# Reading an antibody interface with a DUF4376 protein, mutation by mutation

The most distinctive residue at this site on the target, a DUF4376 domain-containing protein, is an aspartate on a helix, where charged and polar heavy-chain side chains converge. Nearby lie a methionine, some aromatic residues and an exposed strand. None of these antibodies has been made or assayed, so every structure and binding effect is a prediction.

Target: MWLDKSTRVGLFNSISIEKQIGKSDTVLWYDAIKYIIPIPDALAMLNALELYALNCYNVTQSHIAAVRLLQTIEEIENYDYKSGYPVKLSFLG

Starting Fv: VH: EVQLVQSGAEVKKPGASVKVSCKASGYTDTIHRDHWVRQAPGQGLEWIGYILHLIGKPTYARKFQGRVTMTADTSTSTVYMELSSLRSEDTAVYYCARTPAKVGSDDEYWGQGTLVTVSS VL: DVQVTQSPSSLSASVGDRVTITCRSSQSILNDAGDDTLSWYLHKPGKAPQLLIYEASNRASGVPDRFSGSGSGTDFTLTISSLQPEDFATYYCQQSYLYRWTFGQGTKVEIK

Here is the predicted structure of the unmutated complex.
Amino acid sequence: MWLDKSTRVGLFNSISIEKQIGKSDTVLWYDAIKYIIPIPDALAMLNALELYALNCYNVTQSHIAAVRLLQTIEEIENYDYKSGYPVKLSFLG
Amino acid sequence: EVQLVQSGAEVKKPGASVKVSCKASGYTDTIHRDHWVRQAPGQGLEWIGYILHLIGKPTYARKFQGRVTMTADTSTSTVYMELSSLRSEDTAVYYCARTPAKVGSDDEYWGQGTLVTVSS
Amino acid sequence: DVQVTQSPSSLSASVGDRVTITCRSSQSILNDAGDDTLSWYLHKPGKAPQLLIYEASNRASGVPDRFSGSGSGTDFTLTISSLQPEDFATYYCQQSYLYRWTFGQGTKVEIK
Repeated sequence: MWLDKSTRVGLFNSISIEKQIGKSDTVLWYDAIKYIIPIPDALAMLNALELYALNCYNVTQSHIAAVRLLQTIEEIENYDYKSGYPVKLSFLG
Repeated sequence: EVQLVQSGAEVKKPGASVKVSCKASGYTDTIHRDHWVRQAPGQGLEWIGYILHLIGKPTYARKFQGRVTMTADTSTSTVYMELSSLRSEDTAVYYCARTPAKVGSDDEYWGQGTLVTVSS
Repeated sequence: DVQVTQSPSSLSASVGDRVTITCRSSQSILNDAGDDTLSWYLHKPGKAPQLLIYEASNRASGVPDRFSGSGSGTDFTLTISSLQPEDFATYYCQQSYLYRWTFGQGTKVEIK
């Protein structure tokens, strides 16, 4: 996750309010770098991050459920907990 | 030393489609737009649209809406512009251009251009 | 759609002349950061367009200091203080407000 959940939720809410009051672009700050982004693009980027996070959450819960069905130490030690995750999004080069 | 390398020249018949690629190397910015611009013989520069590379979200000029499709392949750092229902007036050199979203940057890069010729 | 109108469409000048090209947008192209989103390009046959000026007045890296841009809001000017033989080209102004681009019609500069 490149941004924590409270930041993503706060940004989405704030930018949605900017949209409601008629603004066309917004300012985003990341790692002390300033970006001017059209509001539809900013909301689309935040939506992509939320869907990525949801997919990661669902994969983790699937692994937890699968591990709970295992009965031996050997089965637990051989479990592939890294499989199924989406390709990592990166806002850093 | 970012470089944008485009696919080679194309000759097409009216009614066909063309897909031009633009591959980036040496890129350091994470948020950028890849624009497409064309120049027909004897004409000025004409903007076609851009794609926001990170999420593959296109924005098209009104003139091309419905005939152009832009896509991005993040695994190969390549963007594509496909123009359908070609006519002779679509004969042009097509350029890709990459711009950063970072404020105050002049880091803008252009591909070498791709000649698309539409003739019967 | 923001339109930009460029003047003149062509001109002839001698080496050493001061050249002025104007660009007018149909509406203000000032963004929320306070930048005028107007650029000037040089374009020669067989070459990709070359950025000369961005944000109305900032010279791009490697561009000679004889090129300067001025203006704000809707009225912008490119000045070449002392025309050189290599400056024979077509010049375009371009607005980029909200990253949608519009190019002017172009100004062809011919060296006598």

Numbering runs sequentially along each chain, with no antibody scheme. The aspartate is target D41, approached by CDR-H1 and CDR-H2. CDR-H3 lies along target I33 to I36, and the light chain covers target K23 to D25, I36 and P38. Each candidate is built on the current lead, initially the starting Fv, and compared with it.

## Light-chain L98N

Light-chain L98, in CDR-L3, rests against target S24 and D25. The candidate carrying L98N is predicted to underperform the current lead in binding. It has no reliable pose, but a plausible reading is that asparagine, though similar in size, cannot replace leucine's nonpolar packing.

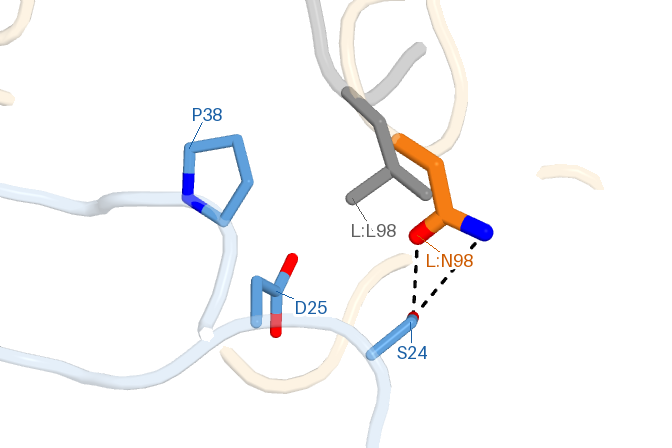
Light-chain L98N near target S24, D25 and P38, with the old side chain gray, the new one orange and target residues blue. The close-ups each come from a single predicted structure, whose polar contacts are dashed; the text goes by what most predictions agree on, which may be fewer bonds.

## Heavy-chain T30D + V103M

Heavy-chain T30, in CDR-H1, touches target F91 and L92. Heavy-chain V103, in CDR-H3, pairs its backbone with target K34 and lies against K34, Y35 and I36. Predicted affinity following T30D + V103M turns out lower. The new contacts are uncertain. Either a charge beside hydrophobic residues or a longer side chain against the strand could be responsible.

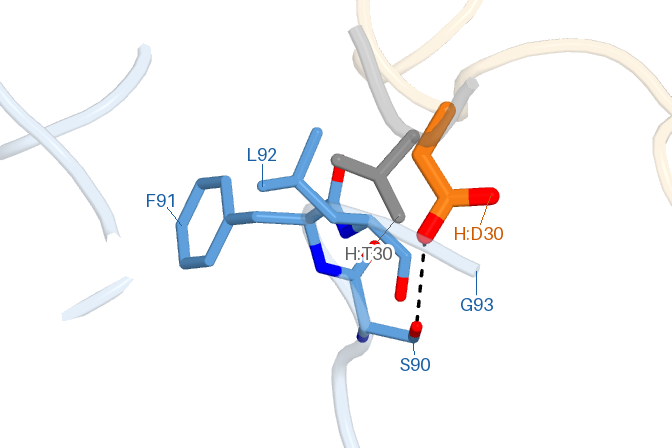
Heavy-chain T30D beside target S90, F91, L92 and G93.

## Light-chain L98H

Consider light-chain L98H, which puts an imidazole where leucine meets target S24 and D25. Relative to the current lead, modelled affinity is lowered. No trustworthy placement emerges, but together with asparagine, this suggests that polar target neighbours do not automatically call for a polar side chain.

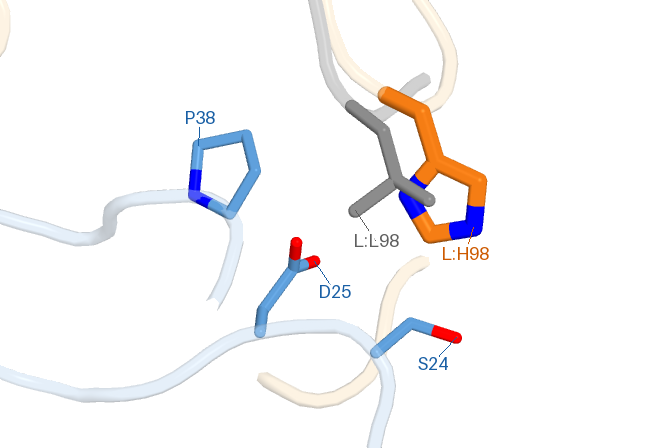
Light-chain L98H with target S24, D25 and P38.

## Heavy-chain Y50R + light-chain L98S

Heavy-chain Y50, in CDR-H2, hydrogen-bonds to target D41, while light-chain L98 covers target S24 and D25. This candidate is expected to bind less well than the current lead, and its geometry is unresolved. Arginine might crowd the positive heavy-chain R33 and K57, already at that aspartate, although losing the leucine could suffice.

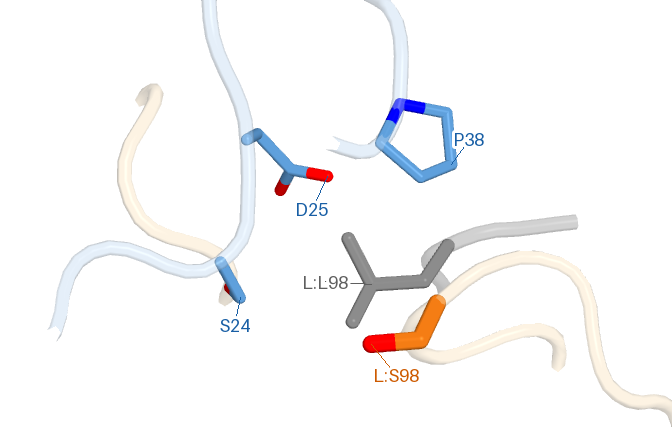
Light-chain L98S next to target S24, D25 and P38.

## Heavy-chain L52K + light-chain Y99E

Heavy-chain L52, in CDR-H2, sits against target D41 and M45. Light-chain Y99, in CDR-L3, hydrogen-bonds to the backbone of target I36 and leans on P38. Computed affinity after both mutations turns out far lower. With no dependable pose, the reason is an inference: packing side chains become charged ones, which are costly to bury, and the glutamate may also repel target D41.

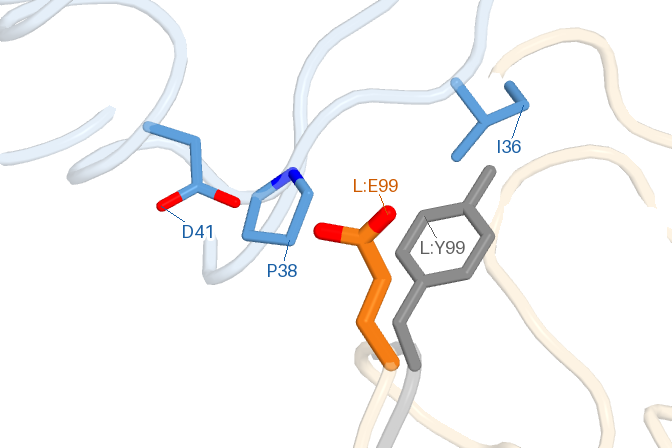
Light-chain Y99E, laid onto the earlier design's pose, with target I36, P38 and D41.

## Heavy-chain L52M

Take heavy-chain L52M, which keeps the residue facing target D41 and M45 hydrophobic. Predicted affinity is lowered relative to the current lead. There are no reliable contacts to explain it, though branched leucine may fill this space better than flexible methionine.

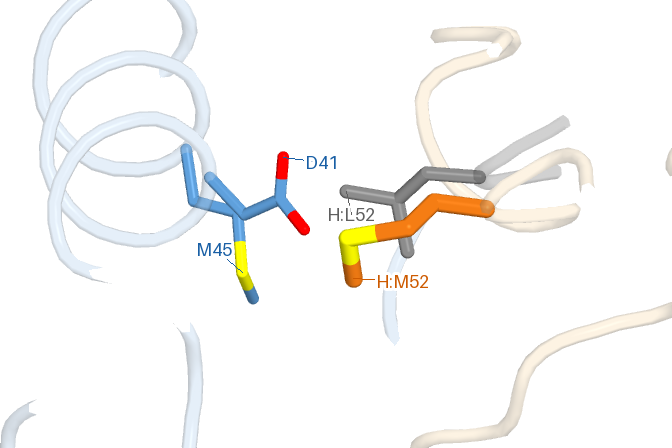
Heavy-chain L52M beside target D41 and M45.

## Light-chain Y99F

Light-chain Y99F removes the hydroxyl from the tyrosine that bonds to the target I36 backbone and touches P38. This candidate roughly matches the current lead in predicted binding and is not carried forward. Phenylalanine loses the hydrogen bond but lies against both target residues, suggesting that the ring matters more than the hydroxyl.

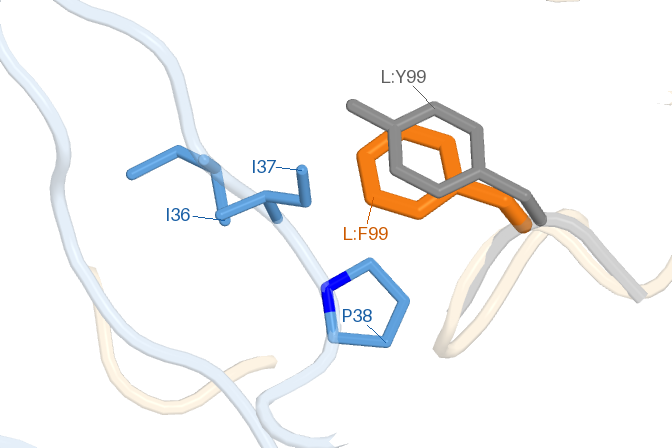
Light-chain Y99F with target I36, I37 and P38.

## Heavy-chain K57E

Heavy-chain K57, in CDR-H2, forms a salt bridge with target D41 and touches A44. Modelled affinity following K57E turns out much lower. The complex cannot be placed with confidence, but the charge reversal probably turns attraction to the aspartate into repulsion.

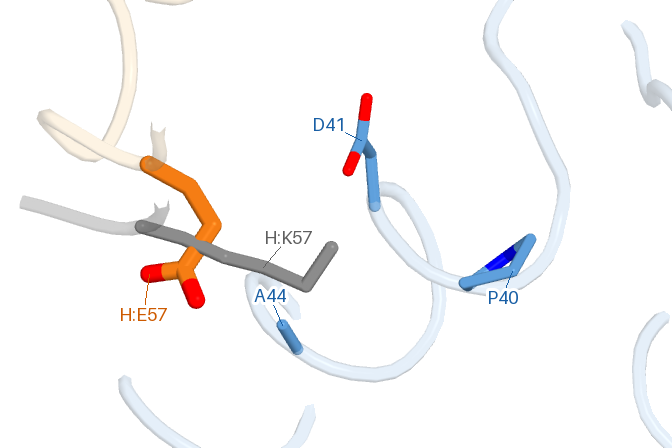
Heavy-chain K57E near target P40, D41 and A44.

## Heavy-chain L54V + light-chain D32S

Heavy-chain L54, in CDR-H2, contacts target F91. Light-chain D32, in CDR-L1, forms a salt bridge with target K23 but also presses against the like-charged D25. With L54V + D32S, expected affinity is raised, and this candidate becomes the current lead.

The valine still reaches target F91, and the serine hydrogen-bonds to target D25. Light-chain Y99 gains packing against target I36, while heavy-chain I31 loses target Y35. Replacing repulsion with hydrogen bonds plausibly outweighs the lost salt bridge, but neither mutation appears alone, so the credit cannot be assigned.

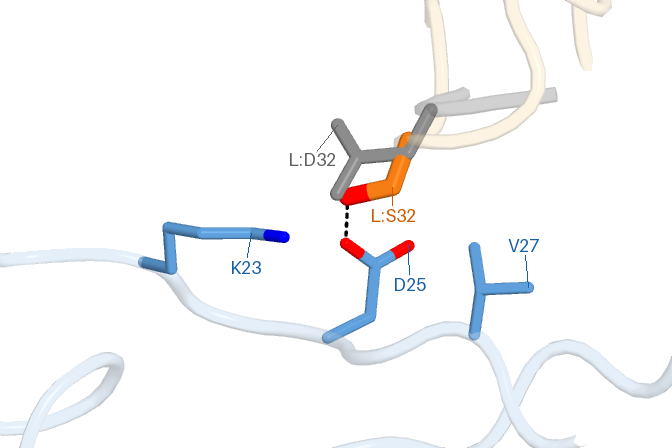
Light-chain D32S among target K23, D25 and V27.

## Light-chain N31V

Light-chain N31, in CDR-L1, only grazes target D25 and I36. The N31V candidate is predicted to underperform the current lead by a wide margin. No credible pose results, and such faint contacts do not explain the loss. Perhaps asparagine helps shape the loop that presents light-chain S32.

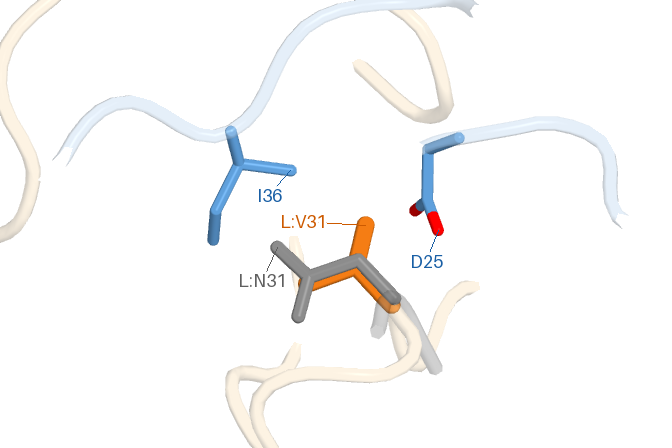
Light-chain N31V near target D25 and I36.

## Heavy-chain I31W

In the current lead, heavy-chain I31 of CDR-H1 packs only against target M45. Computed affinity following I31W turns out higher, and the mutation is carried forward.

Tryptophan spreads across target M1, L28, Y35, I37 and M45. Heavy-chain A101 gains a backbone hydrogen bond with target I36, while light-chain A33 loses its contact there. The large indole probably fills a hydrophobic patch that isoleucine only partly covers.

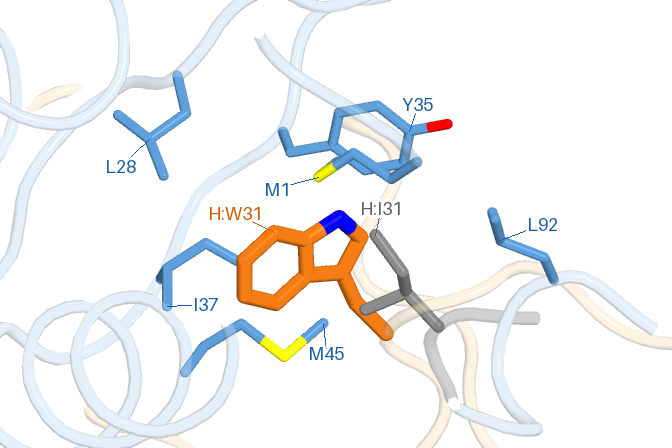
Heavy-chain I31W with target M1, L28, Y35, I37, M45 and L92.

## Heavy-chain L52K

Consider heavy-chain L52K by itself, replacing the leucine that lies against target D41. Relative to the current lead, predicted affinity is lowered.

The lysine does form a salt bridge with target D41. However, heavy-chain Y50 and K57 lose their bonds to that aspartate, and heavy-chain I55 loses target A44. The new partner seems to displace the existing ones, so a gained salt bridge can be a net loss.

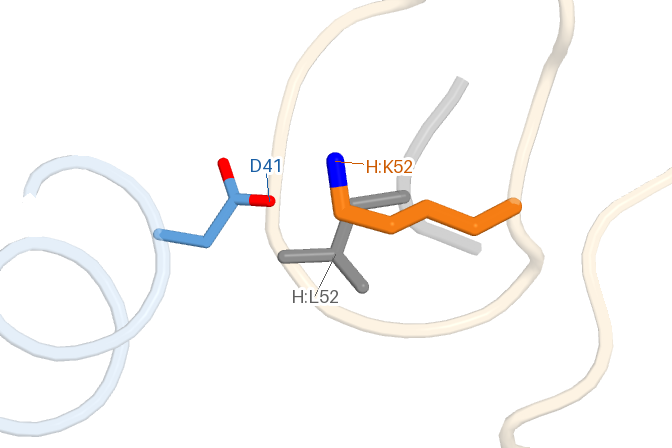
Heavy-chain L52K beside target D41.

## Light-chain S32R + L98H

Light-chain S32 hydrogen-bonds to the side chain and backbone of target D25, and light-chain L98 rests on target S24 and D25. Carrying S32R + L98H, the Fv falls far short of the current lead in modelled binding.

Arginine pairs with target E18 instead, while histidine touches and hydrogen-bonds to target S24. Both leave target D25, which likely explains the drop. L98H is unfavorable alone in the starting Fv, so the arginine's share is unclear.

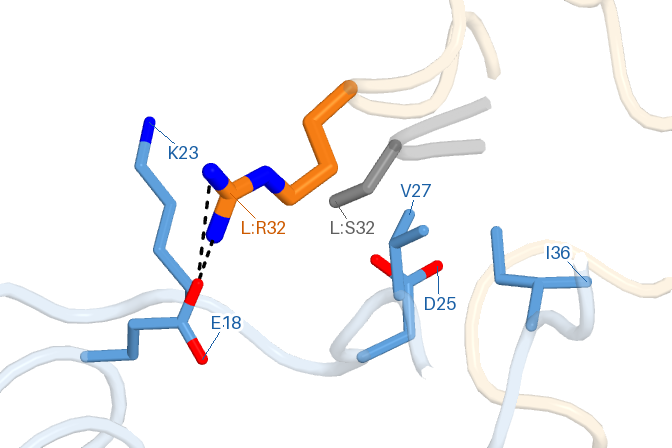
Light-chain S32R with target E18, K23, D25, V27 and I36.

## Heavy-chain R33Y

Heavy-chain R33, in CDR-H1, makes a salt bridge with target D41. Predicted affinity following R33Y turns out higher, making this the current lead.

Tyrosine both hydrogen-bonds to target D41 and packs against it, though heavy-chain W31 loses target I37. With heavy-chain K57 already supplying a countercharge, a neutral donor with a ring may suit this spot better than another cation.

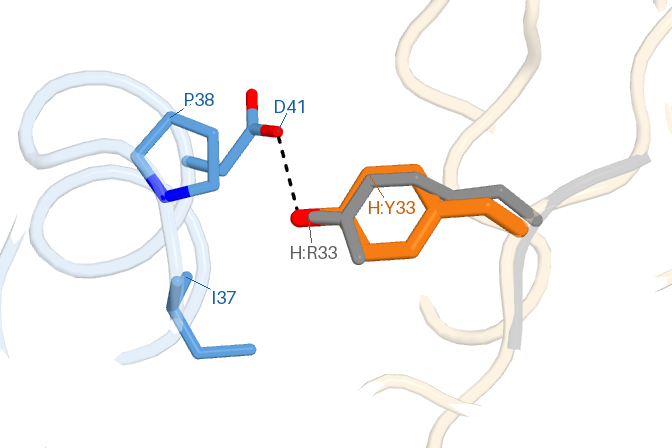
Heavy-chain R33Y near target I37, P38 and D41.

## Heavy-chain I55F

Heavy-chain I55F enlarges a CDR-H2 residue that touches target A44, M45 and F91. Against the current lead, computed affinity is lowered.

Phenylalanine keeps those contacts and adds target A48, but heavy-chain W31 loses target Y30, and heavy-chain Y33 no longer packs against target D41. The extra bulk appears to unsettle nearby side chains.

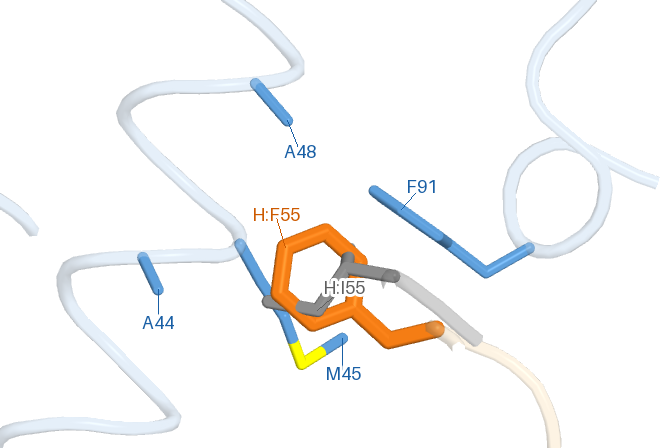
Heavy-chain I55F beside target A44, M45, A48 and F91.

## Heavy-chain H53F

Heavy-chain H53, in CDR-H2, has no consistent contact with the target. The H53F candidate is predicted to bind about as well as the current lead, which stays in place. Phenylalanine finds no lasting partner either, presumably because this position is out of the target's reach.

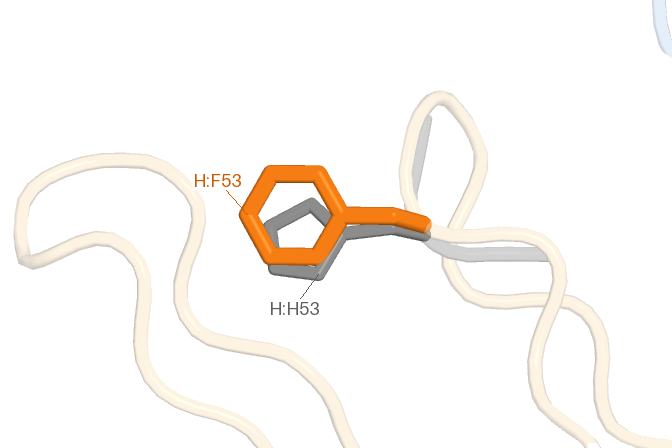
Heavy-chain H53F, with no target residue close enough to draw.

## Heavy-chain W31I + V103E

Heavy-chain W31 now contacts target W2, L28, Y30, Y35, M45 and F91, and heavy-chain V103 lies along target K34 to I36. Expected affinity following W31I + V103E turns out essentially unchanged, so the current lead is kept.

Isoleucine reaches only target Y35 and M45. Glutamate gives up target Y35 but keeps the backbone bond to K34 and adds a salt bridge with it, while light-chain A33 regains target I36. Since tryptophan is favored over isoleucine as a single mutation, the salt bridge may be offsetting lost packing, though V103E is never examined alone.

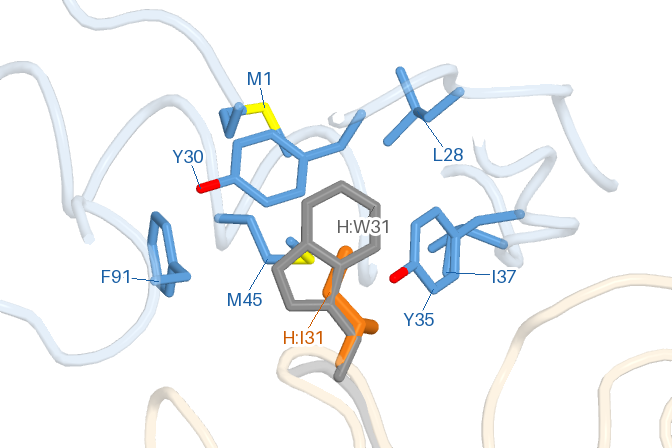
Heavy-chain W31I with target M1, L28, Y30, Y35, I37, M45 and F91.

## What this target wants from a binder

The best design overall carries heavy-chain I31W + R33Y + L54V and light-chain D32S. It is predicted to bind far better than the starting Fv, with moderate confidence in the modelled interface.

Final Fv: VH: EVQLVQSGAEVKKPGASVKVSCKASGYTDTWHYDHWVRQAPGQGLEWIGYILHVIGKPTYARKFQGRVTMTADTSTSTVYMELSSLRSEDTAVYYCARTPAKVGSDDEYWGQGTLVTVSS VL: DVQVTQSPSSLSASVGDRVTITCRSSQSILNSAGDDTLSWYLHKPGKAPQLLIYEASNRASGVPDRFSGSGSGTDFTLTISSLQPEDFATYYCQQSYLYRWTFGQGTKVEIK

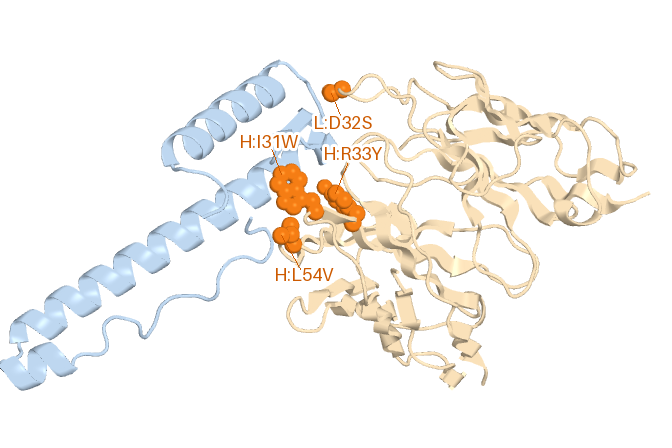
The whole final complex, with the target pale blue, the binder pale orange and side chains that differ from the start as orange spheres.

Around target D41, the predictions favor a positive charge at heavy-chain K57, neutral hydrogen-bond donors at heavy-chain Y33 and Y50, and leucine at heavy-chain 52. For the hydrophobic patch around target Y35, M45 and F91, they favor a large aromatic at heavy-chain 31, accompanied by the smaller aliphatic heavy-chain V54 and I55.

Along the target strand, heavy-chain A101 and V103 supply backbone pairing, and either tyrosine or phenylalanine at light-chain 99 covers target I36 and P38. Near target D25, the favored arrangement is a small neutral donor at light-chain 32, with light-chain N31 and L98 retained.

The predictions argue against an acid at heavy-chain 57, a competing lysine at heavy-chain 52, aromatic bulk at heavy-chain 55 and polar replacements at light-chain 98. They tend to favor a new contact when it leaves the bonds to target D41 and D25 intact.